Mutating a nanobody against sporulation protein YabP

The starting design is a 121-residue nanobody (VHH) that rests its CDR2 and CDR3 loops on a surface made mostly of strands in YabP, a sporulation protein from Bacillota.

Target sequence: MEDRATKQHKVTLTDREMLDVSGIINVEKFTDENVILETEQGMLDIRGEKMHMKQLNLDGGLIIVEGHIKSLTYSEGTSSKEKGKGFLRNIFK

Starting nanobody: QWQLVESGGGLVQAGGSLRLSCTASGFTFSERTFAWYRQTAGNEREWVAFITSNGFILYAKSVKGRFTISRDNAKNTVYLQMNSLKPEDTAVYYCATGRKPNTDEDSYDYWGQGTPVTVSS

In silico complex, binder last:
């Protein structure tokens, strides 16, 4: 019996040719030179050459990309969530 | 001679459904990726969805959960089932094909002429 699928984000890169990414929320962009993934840890920008989609299962939060991987860069994610309560850190004085 | 012909567009009320078809000829259909794009006047074309030759599917965030892309290799036809339509879905819808899945339109080498869809409120 398996536990519910985890939301853990993992990246495994083998030989700079096979990139296995879990914990993804969405694929924002997919080209042969640029893949942008939305994850709980932020937007992940993957650059490479001749990238193609070996597997995609968004319900399981998984993508496998095959190609020549050049770089992976995170930036802060998008929205989120609920910080809108106005933190009001009105730093007054 | 390579050709894509879309059909199924029309006028529909908000909340309604339409099914678009894209029939391909002159291609090795089963080996290609197909995508739907849409365009409103004065704007660039917006990617809607693609389906790869081995059946991987991706949707734009704005349509996920409402639209379903599918393909029938025996009929050389790709479909876009559009449910829960909203006025902002009003556009000319285009079918495109390429050898690789891609969210950038520049990767697709053949395009249909488009089928207009109007969603009234």
């Amino acid at each position: 019996m398996e536990d519910r699928a985890t939301k853990q984000h993992k990246v495994t890169l083998t030989d700079r040719e096979m990139l296995d990414v879990s914990g993804i929320i969405n694929v924002e962009k997919f080209t042969d030179e640029n893949v942008i993934l939305e994850t709980e840890q932020g937007m992940l920008d993957i650059r490479g050459e001749k990238m193609h989609m070996k597997q995609l299962n968004l319900d399981g939060g998984l993508i496998i990309v095959e190609g020549h991987i050049k770089s992976l860069t995170y930036s802060e994610g998008t929205s989120s969530k609920e910080k809108g309560k106005g933190f009001l850190r009105n730093i007054f004085k | 001679q390579w050709q894509l012909v879309e059909s199924g567009g029309g006028l529909v009320q908000a909340g309604g459904s339409l099914r678009l078809s894209c029939t391909a000829s002159g291609f090795t259909f089963s080996e290609r990726t197909f995508a739907w794009y849409r365009q409103t006047a004065g704007n660039e074309r917006e990617w809607v969805a693609f389906i790869t030759s081995n059946g991987f599917i991706l949707y734009a965030k704005s349509v996920k959960g409402r639209f379903t892309i599918s393909r029938d290799n025996a009929k050389n036809t790709v479909y876009l089932q559009m449910n829960s339509l909203k006025p902002e879905d009003t556009a000319v819808y285009y079918c495109a094909t390429g050898r690789k899945p891609n969210t950038d339109e520049d990767s697709y080498d053949y395009w249909g002429q488009g089928t207009p869809v109007t969603v009234s409120s």

All structures and binding effects here are model predictions, and experiments might show something different. Residues are numbered sequentially along each chain, without an antibody numbering scheme.

In CDR2, F50 lies against target M53, F56 covers target M53 through L56, and L58 meets target V27. In CDR3, T103 sits against target K29 and F30 and hydrogen-bonds to the F30 backbone, while N102 and D104 touch target T31.

The R99P mutation in CDR3 is predicted to be neutral. Neither arginine nor proline makes a lasting contact with YabP, and the starting design remains the current lead.

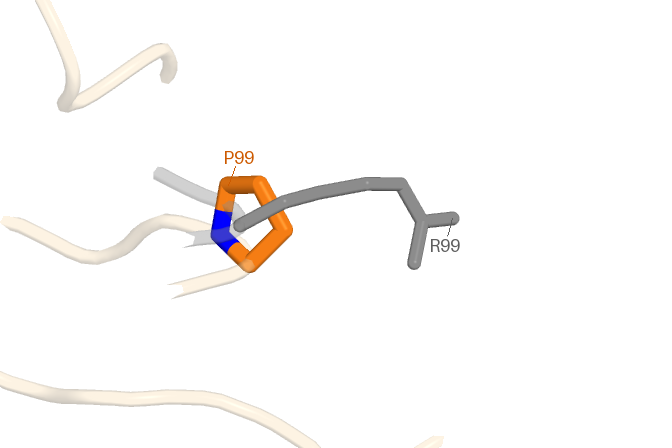
Binder R99P, with the old side chain gray and the new one orange; target residues, blue in close-ups, are too distant to be drawn here. In every panel, a dashed line is a polar contact in that particular model; a bond that most other predictions lack is treated as absent in the text.

With I57L and D104T together, predicted affinity falls sharply. Binder I57 only grazes target L56, whereas D104 rests on target T31. The mutant cannot be placed reliably on YabP, so its contacts are unknown, and both mutations are dropped.

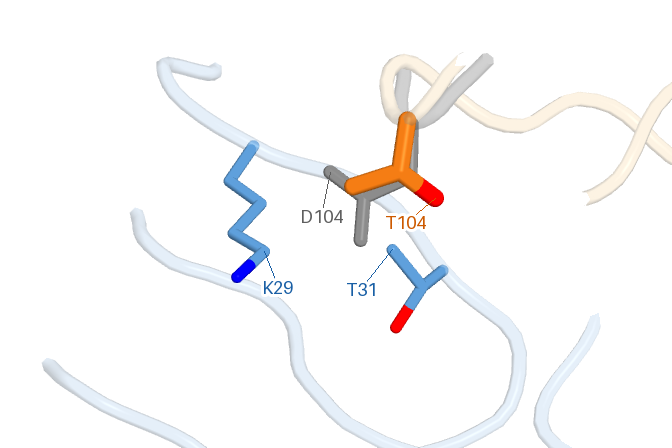
D104T overlaid on the earlier design's pose, with target K29 and T31.

Combining F56I and K100H gives a better predicted binder. Isoleucine keeps the contacts with target M53, Q55 and L56 but gives up K54, and histidine reaches target H52, where lysine had no stable partner. Either the compact aliphatic side chain or the added ring contact could be responsible. This mutant becomes the current lead.

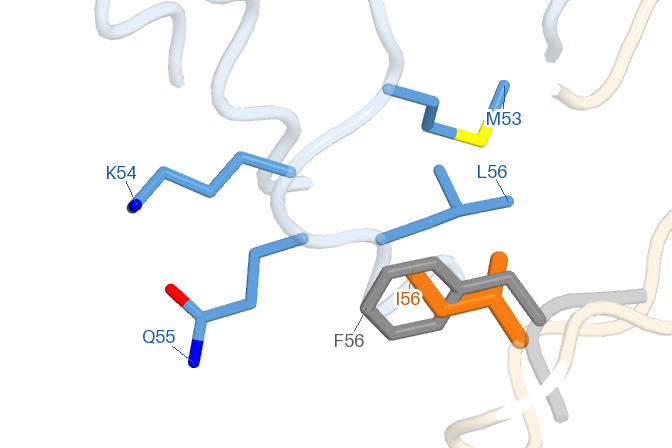
F56I beside target M53, K54, Q55 and L56.

Predicted affinity is lower with P101N. Proline brushes target F30 and M53, while asparagine presses against H52 and M53 and hydrogen-bonds to the M53 backbone. The added contacts may not repay the cost of fitting a larger, polar group here. Proline stays.

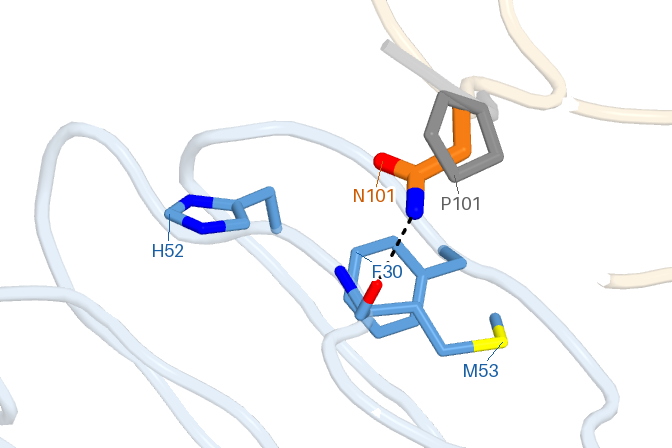
P101N with target F30, H52 and M53.

The pair F50W and N54E is predicted to be deleterious. In the current lead, F50 sits on target M53 and N54 lightly touches target K54, but the mutant's pose is uncertain. Tryptophan might be too bulky, though its effect cannot be separated from that of glutamate. Neither is kept.

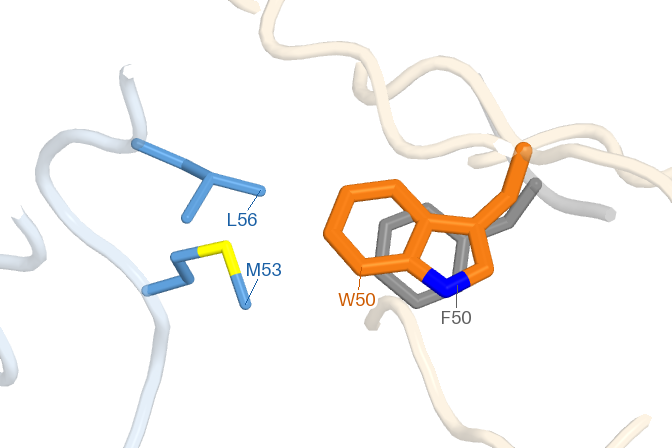
F50W near target M53 and L56.

Predicted affinity rises with N102S. The binder trades asparagine's contact with target T31 for a hydrogen bond from serine to the target F30 backbone. A short polar residue plausibly fits better beside the strand that binder T103 already holds. S102 joins the current lead.

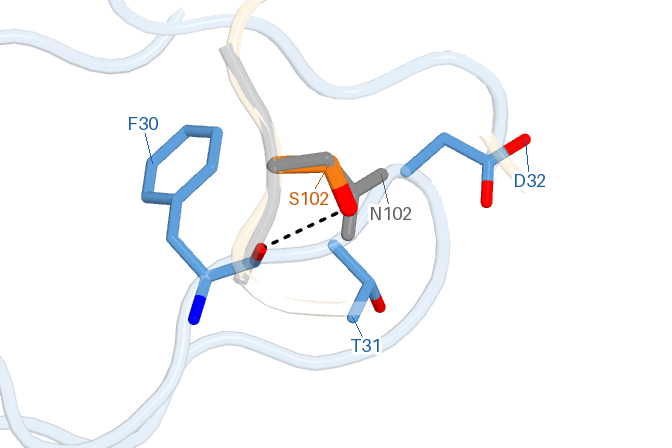
N102S alongside target F30, T31 and D32.

The mutant carrying L58I and H100N is a far poorer predicted binder. Isoleucine retains leucine's contacts with target V27 and L56 and adds M53, while asparagine loses histidine's contact with target H52. That loss is a possible cause, as is the changed branching at binder position 58. Both mutations are discarded.

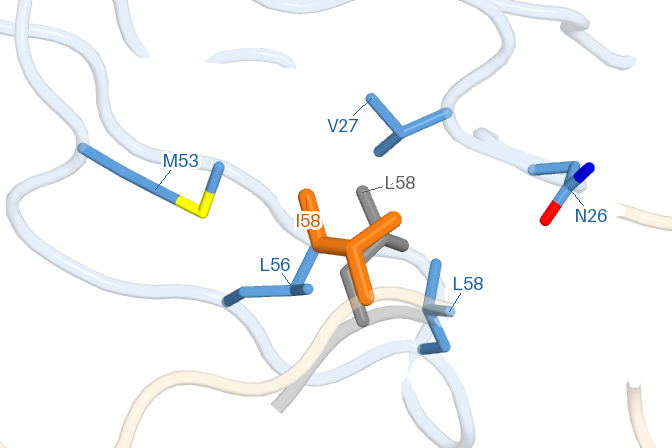
L58I among target N26, V27, M53, L56 and L58.

On its own, I57L leaves predicted affinity about the same and is not adopted. Either side chain just skims target L56. This points to D104T as the likely problem in the earlier I57L and D104T pair, although the surrounding sequence has since changed.

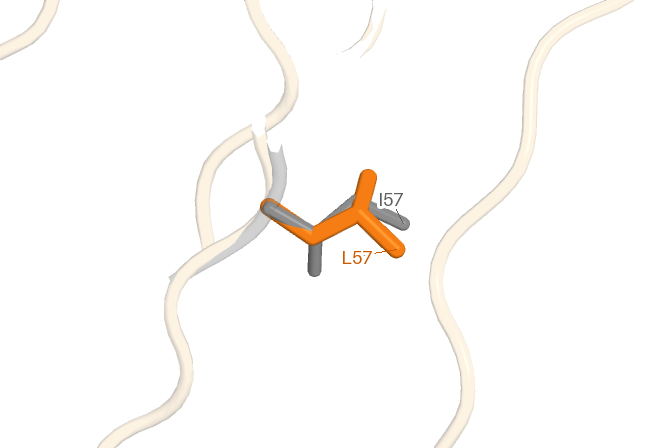
I57L, with no target residue near enough to be drawn.

Predicted affinity is much lower with I56V and S102H. Valine, one carbon shorter, keeps target M53 but no longer reaches Q55 or L56. Histidine touches target T31 and lacks serine's hydrogen bond to F30. Either loss could matter, and the current lead stands.

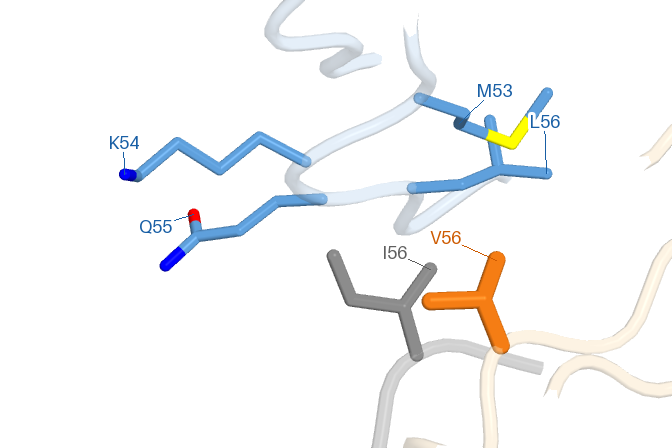
I56V with target M53, K54, Q55 and L56.

The single mutation I56K is predicted to be strongly deleterious. Lysine contacts only target Q55, leaving the nonpolar M53 and L56 that isoleucine covers. This patch appears to need a hydrophobic partner, a role that a flexible, charged side chain fills poorly. Isoleucine is retained.

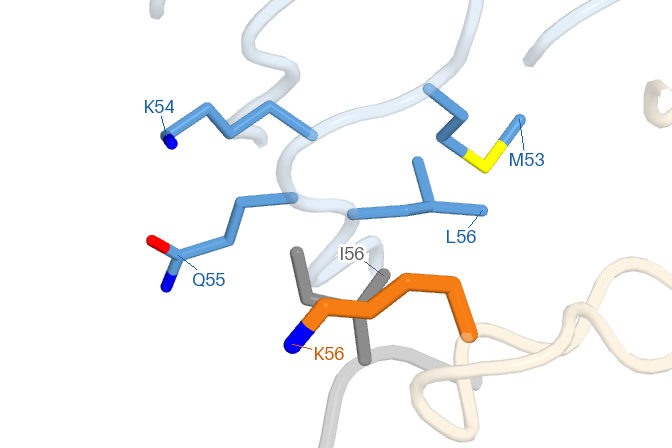
I56K next to target M53, K54, Q55 and L56.

Together, R99P and S107G are predicted to be beneficial, and both enter the current lead. Neither position holds a contact with YabP before or after, but binder framework residue K61 now meets target N26. Proline restricts the backbone and glycine frees it, so a change in CDR3 shape may be involved. Since R99P alone is neutral in the starting design, the gain may come from S107G or from the combination.

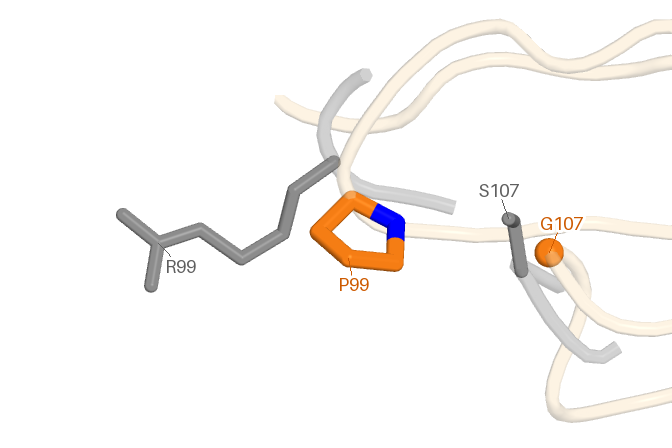
R99P and S107G, with no target residue within drawing distance.

P101I makes a much poorer predicted binder and is set aside. Isoleucine sits firmly against target F30 and M53, which proline only brushes. As with asparagine, more contact accompanies a worse result, suggesting that larger side chains crowd this spot whether they are polar or hydrophobic.

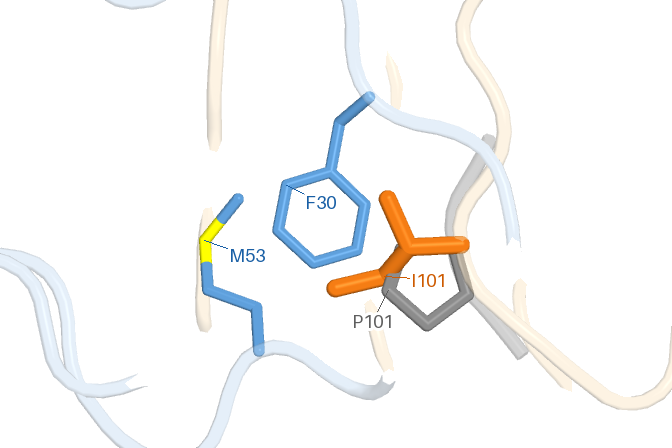
P101I beside target F30 and M53.

With P101A, predicted affinity is higher, and the mutant becomes the current lead. Alanine keeps just a light touch on target F30, and a hydrogen bond between binder H100 and target H52 disappears, so the contacts do not explain the gain. A preference for small size would fit all the residues tried at position 101.

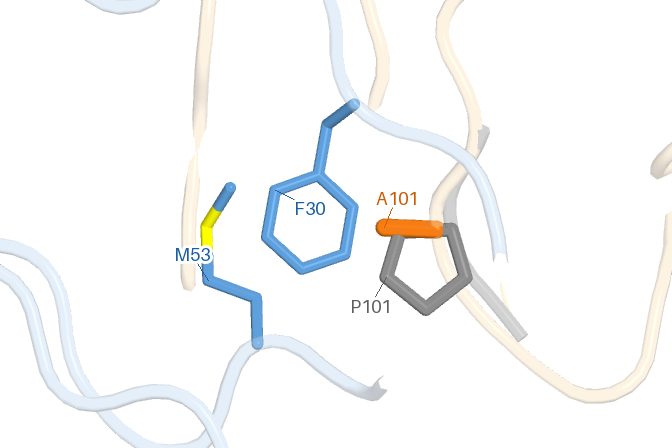
P101A with target F30 and M53.

Pairing L58D with H100N makes predicted affinity fall steeply. The original leucine lies on target V27 and L56 and the histidine on target H52, whereas the mutant has no dependable pose. A carboxylate should suit that nonpolar patch badly, but H100N is shared with the earlier L58I mutant and could account for both results. The pair is dropped.

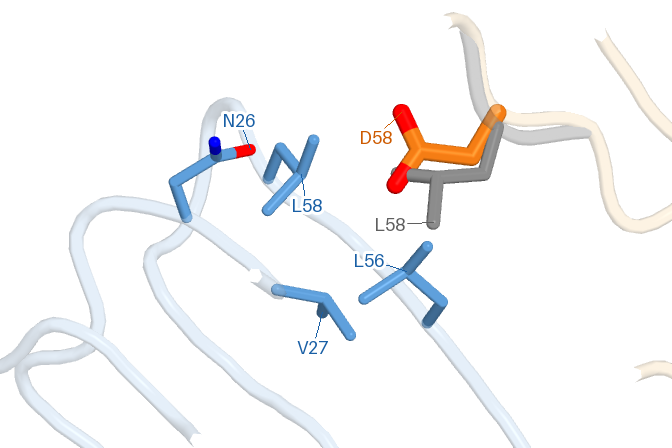
L58D overlaid on the earlier design's pose, with target N26, V27, L56 and L58.

N54D with L58Q also yields a far poorer predicted binder. Aspartate loses asparagine's faint contact with target K54, and glutamine keeps target L56 but lets go of V27. Reduced hydrophobic packing is a reasonable explanation, although neither mutation is tested alone. The current lead is unchanged.

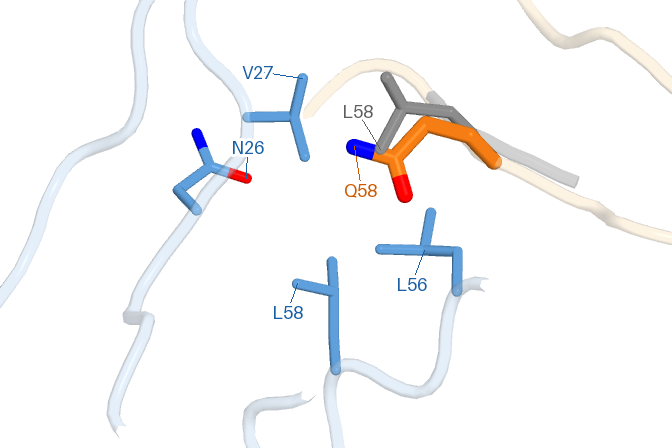
L58Q among target N26, V27, L56 and L58.

The combination of T103E and D104Y is predicted to be highly deleterious and is not kept. In the current lead, T103 hydrogen-bonds to the target F30 backbone, and D104 forms a salt bridge with target K29 while touching T31. The mutant's placement is unreliable, but losing threonine's hydroxyl and replacing aspartate with a bulky, uncharged ring could disrupt this polar anchor.

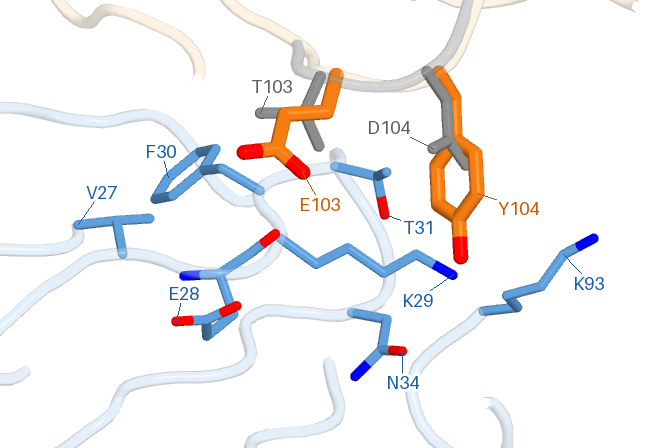
T103E and D104Y overlaid on the earlier design's pose, with target residues including K29, F30 and T31.

The best design overall carries F56I, R99P, K100H, P101A, N102S and S107G. It is a far better predicted binder than the starting design, and its interface is modelled with confidence.

Final nanobody: QWQLVESGGGLVQAGGSLRLSCTASGFTFSERTFAWYRQTAGNEREWVAFITSNGIILYAKSVKGRFTISRDNAKNTVYLQMNSLKPEDTAVYYCATGPHASTDEDGYDYWGQGTPVTVSS

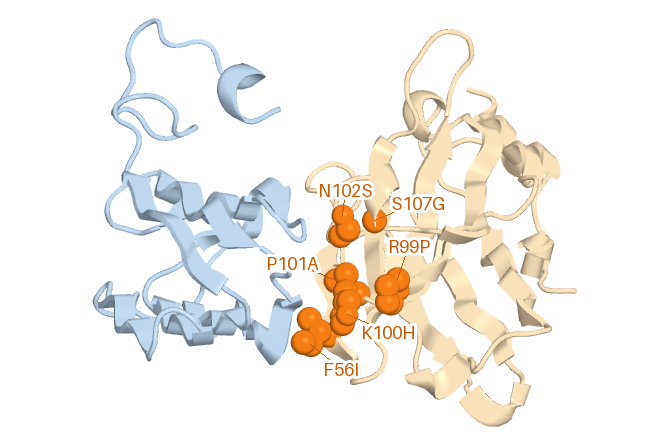
The whole final complex, with YabP pale blue, the nanobody pale orange and the side chains that differ from the start as orange spheres.

Against YabP, the predictions favor a hydrophobic CDR2 next to a polar CDR3 anchor. In CDR2, that means F50 on target M53, isoleucine at 56 spanning target M53, Q55 and L56, and leucine at 58 on target V27 and L56. In CDR3, H100 meets target H52, T103 bonds to the target F30 backbone, and acidic D104 pairs with target K29. Framework K61 adds salt bridges to target E28 and E38, though it lies near the like-charged target R89 and is never mutated.

The predictions also favor small residues beside the anchor: alanine at binder position 101 and serine at 102, although the serine's hydrogen bond is not among the final contacts. P99 and G107 are favored as a pair without steadily touching YabP. The clearest things to avoid are lysine at 56 and larger side chains at 101. Double mutants argue, less directly, against shortening 56, making 58 polar, enlarging 50, or replacing H100, T103 or D104. Extra contact alone does not reliably raise predicted affinity on this surface.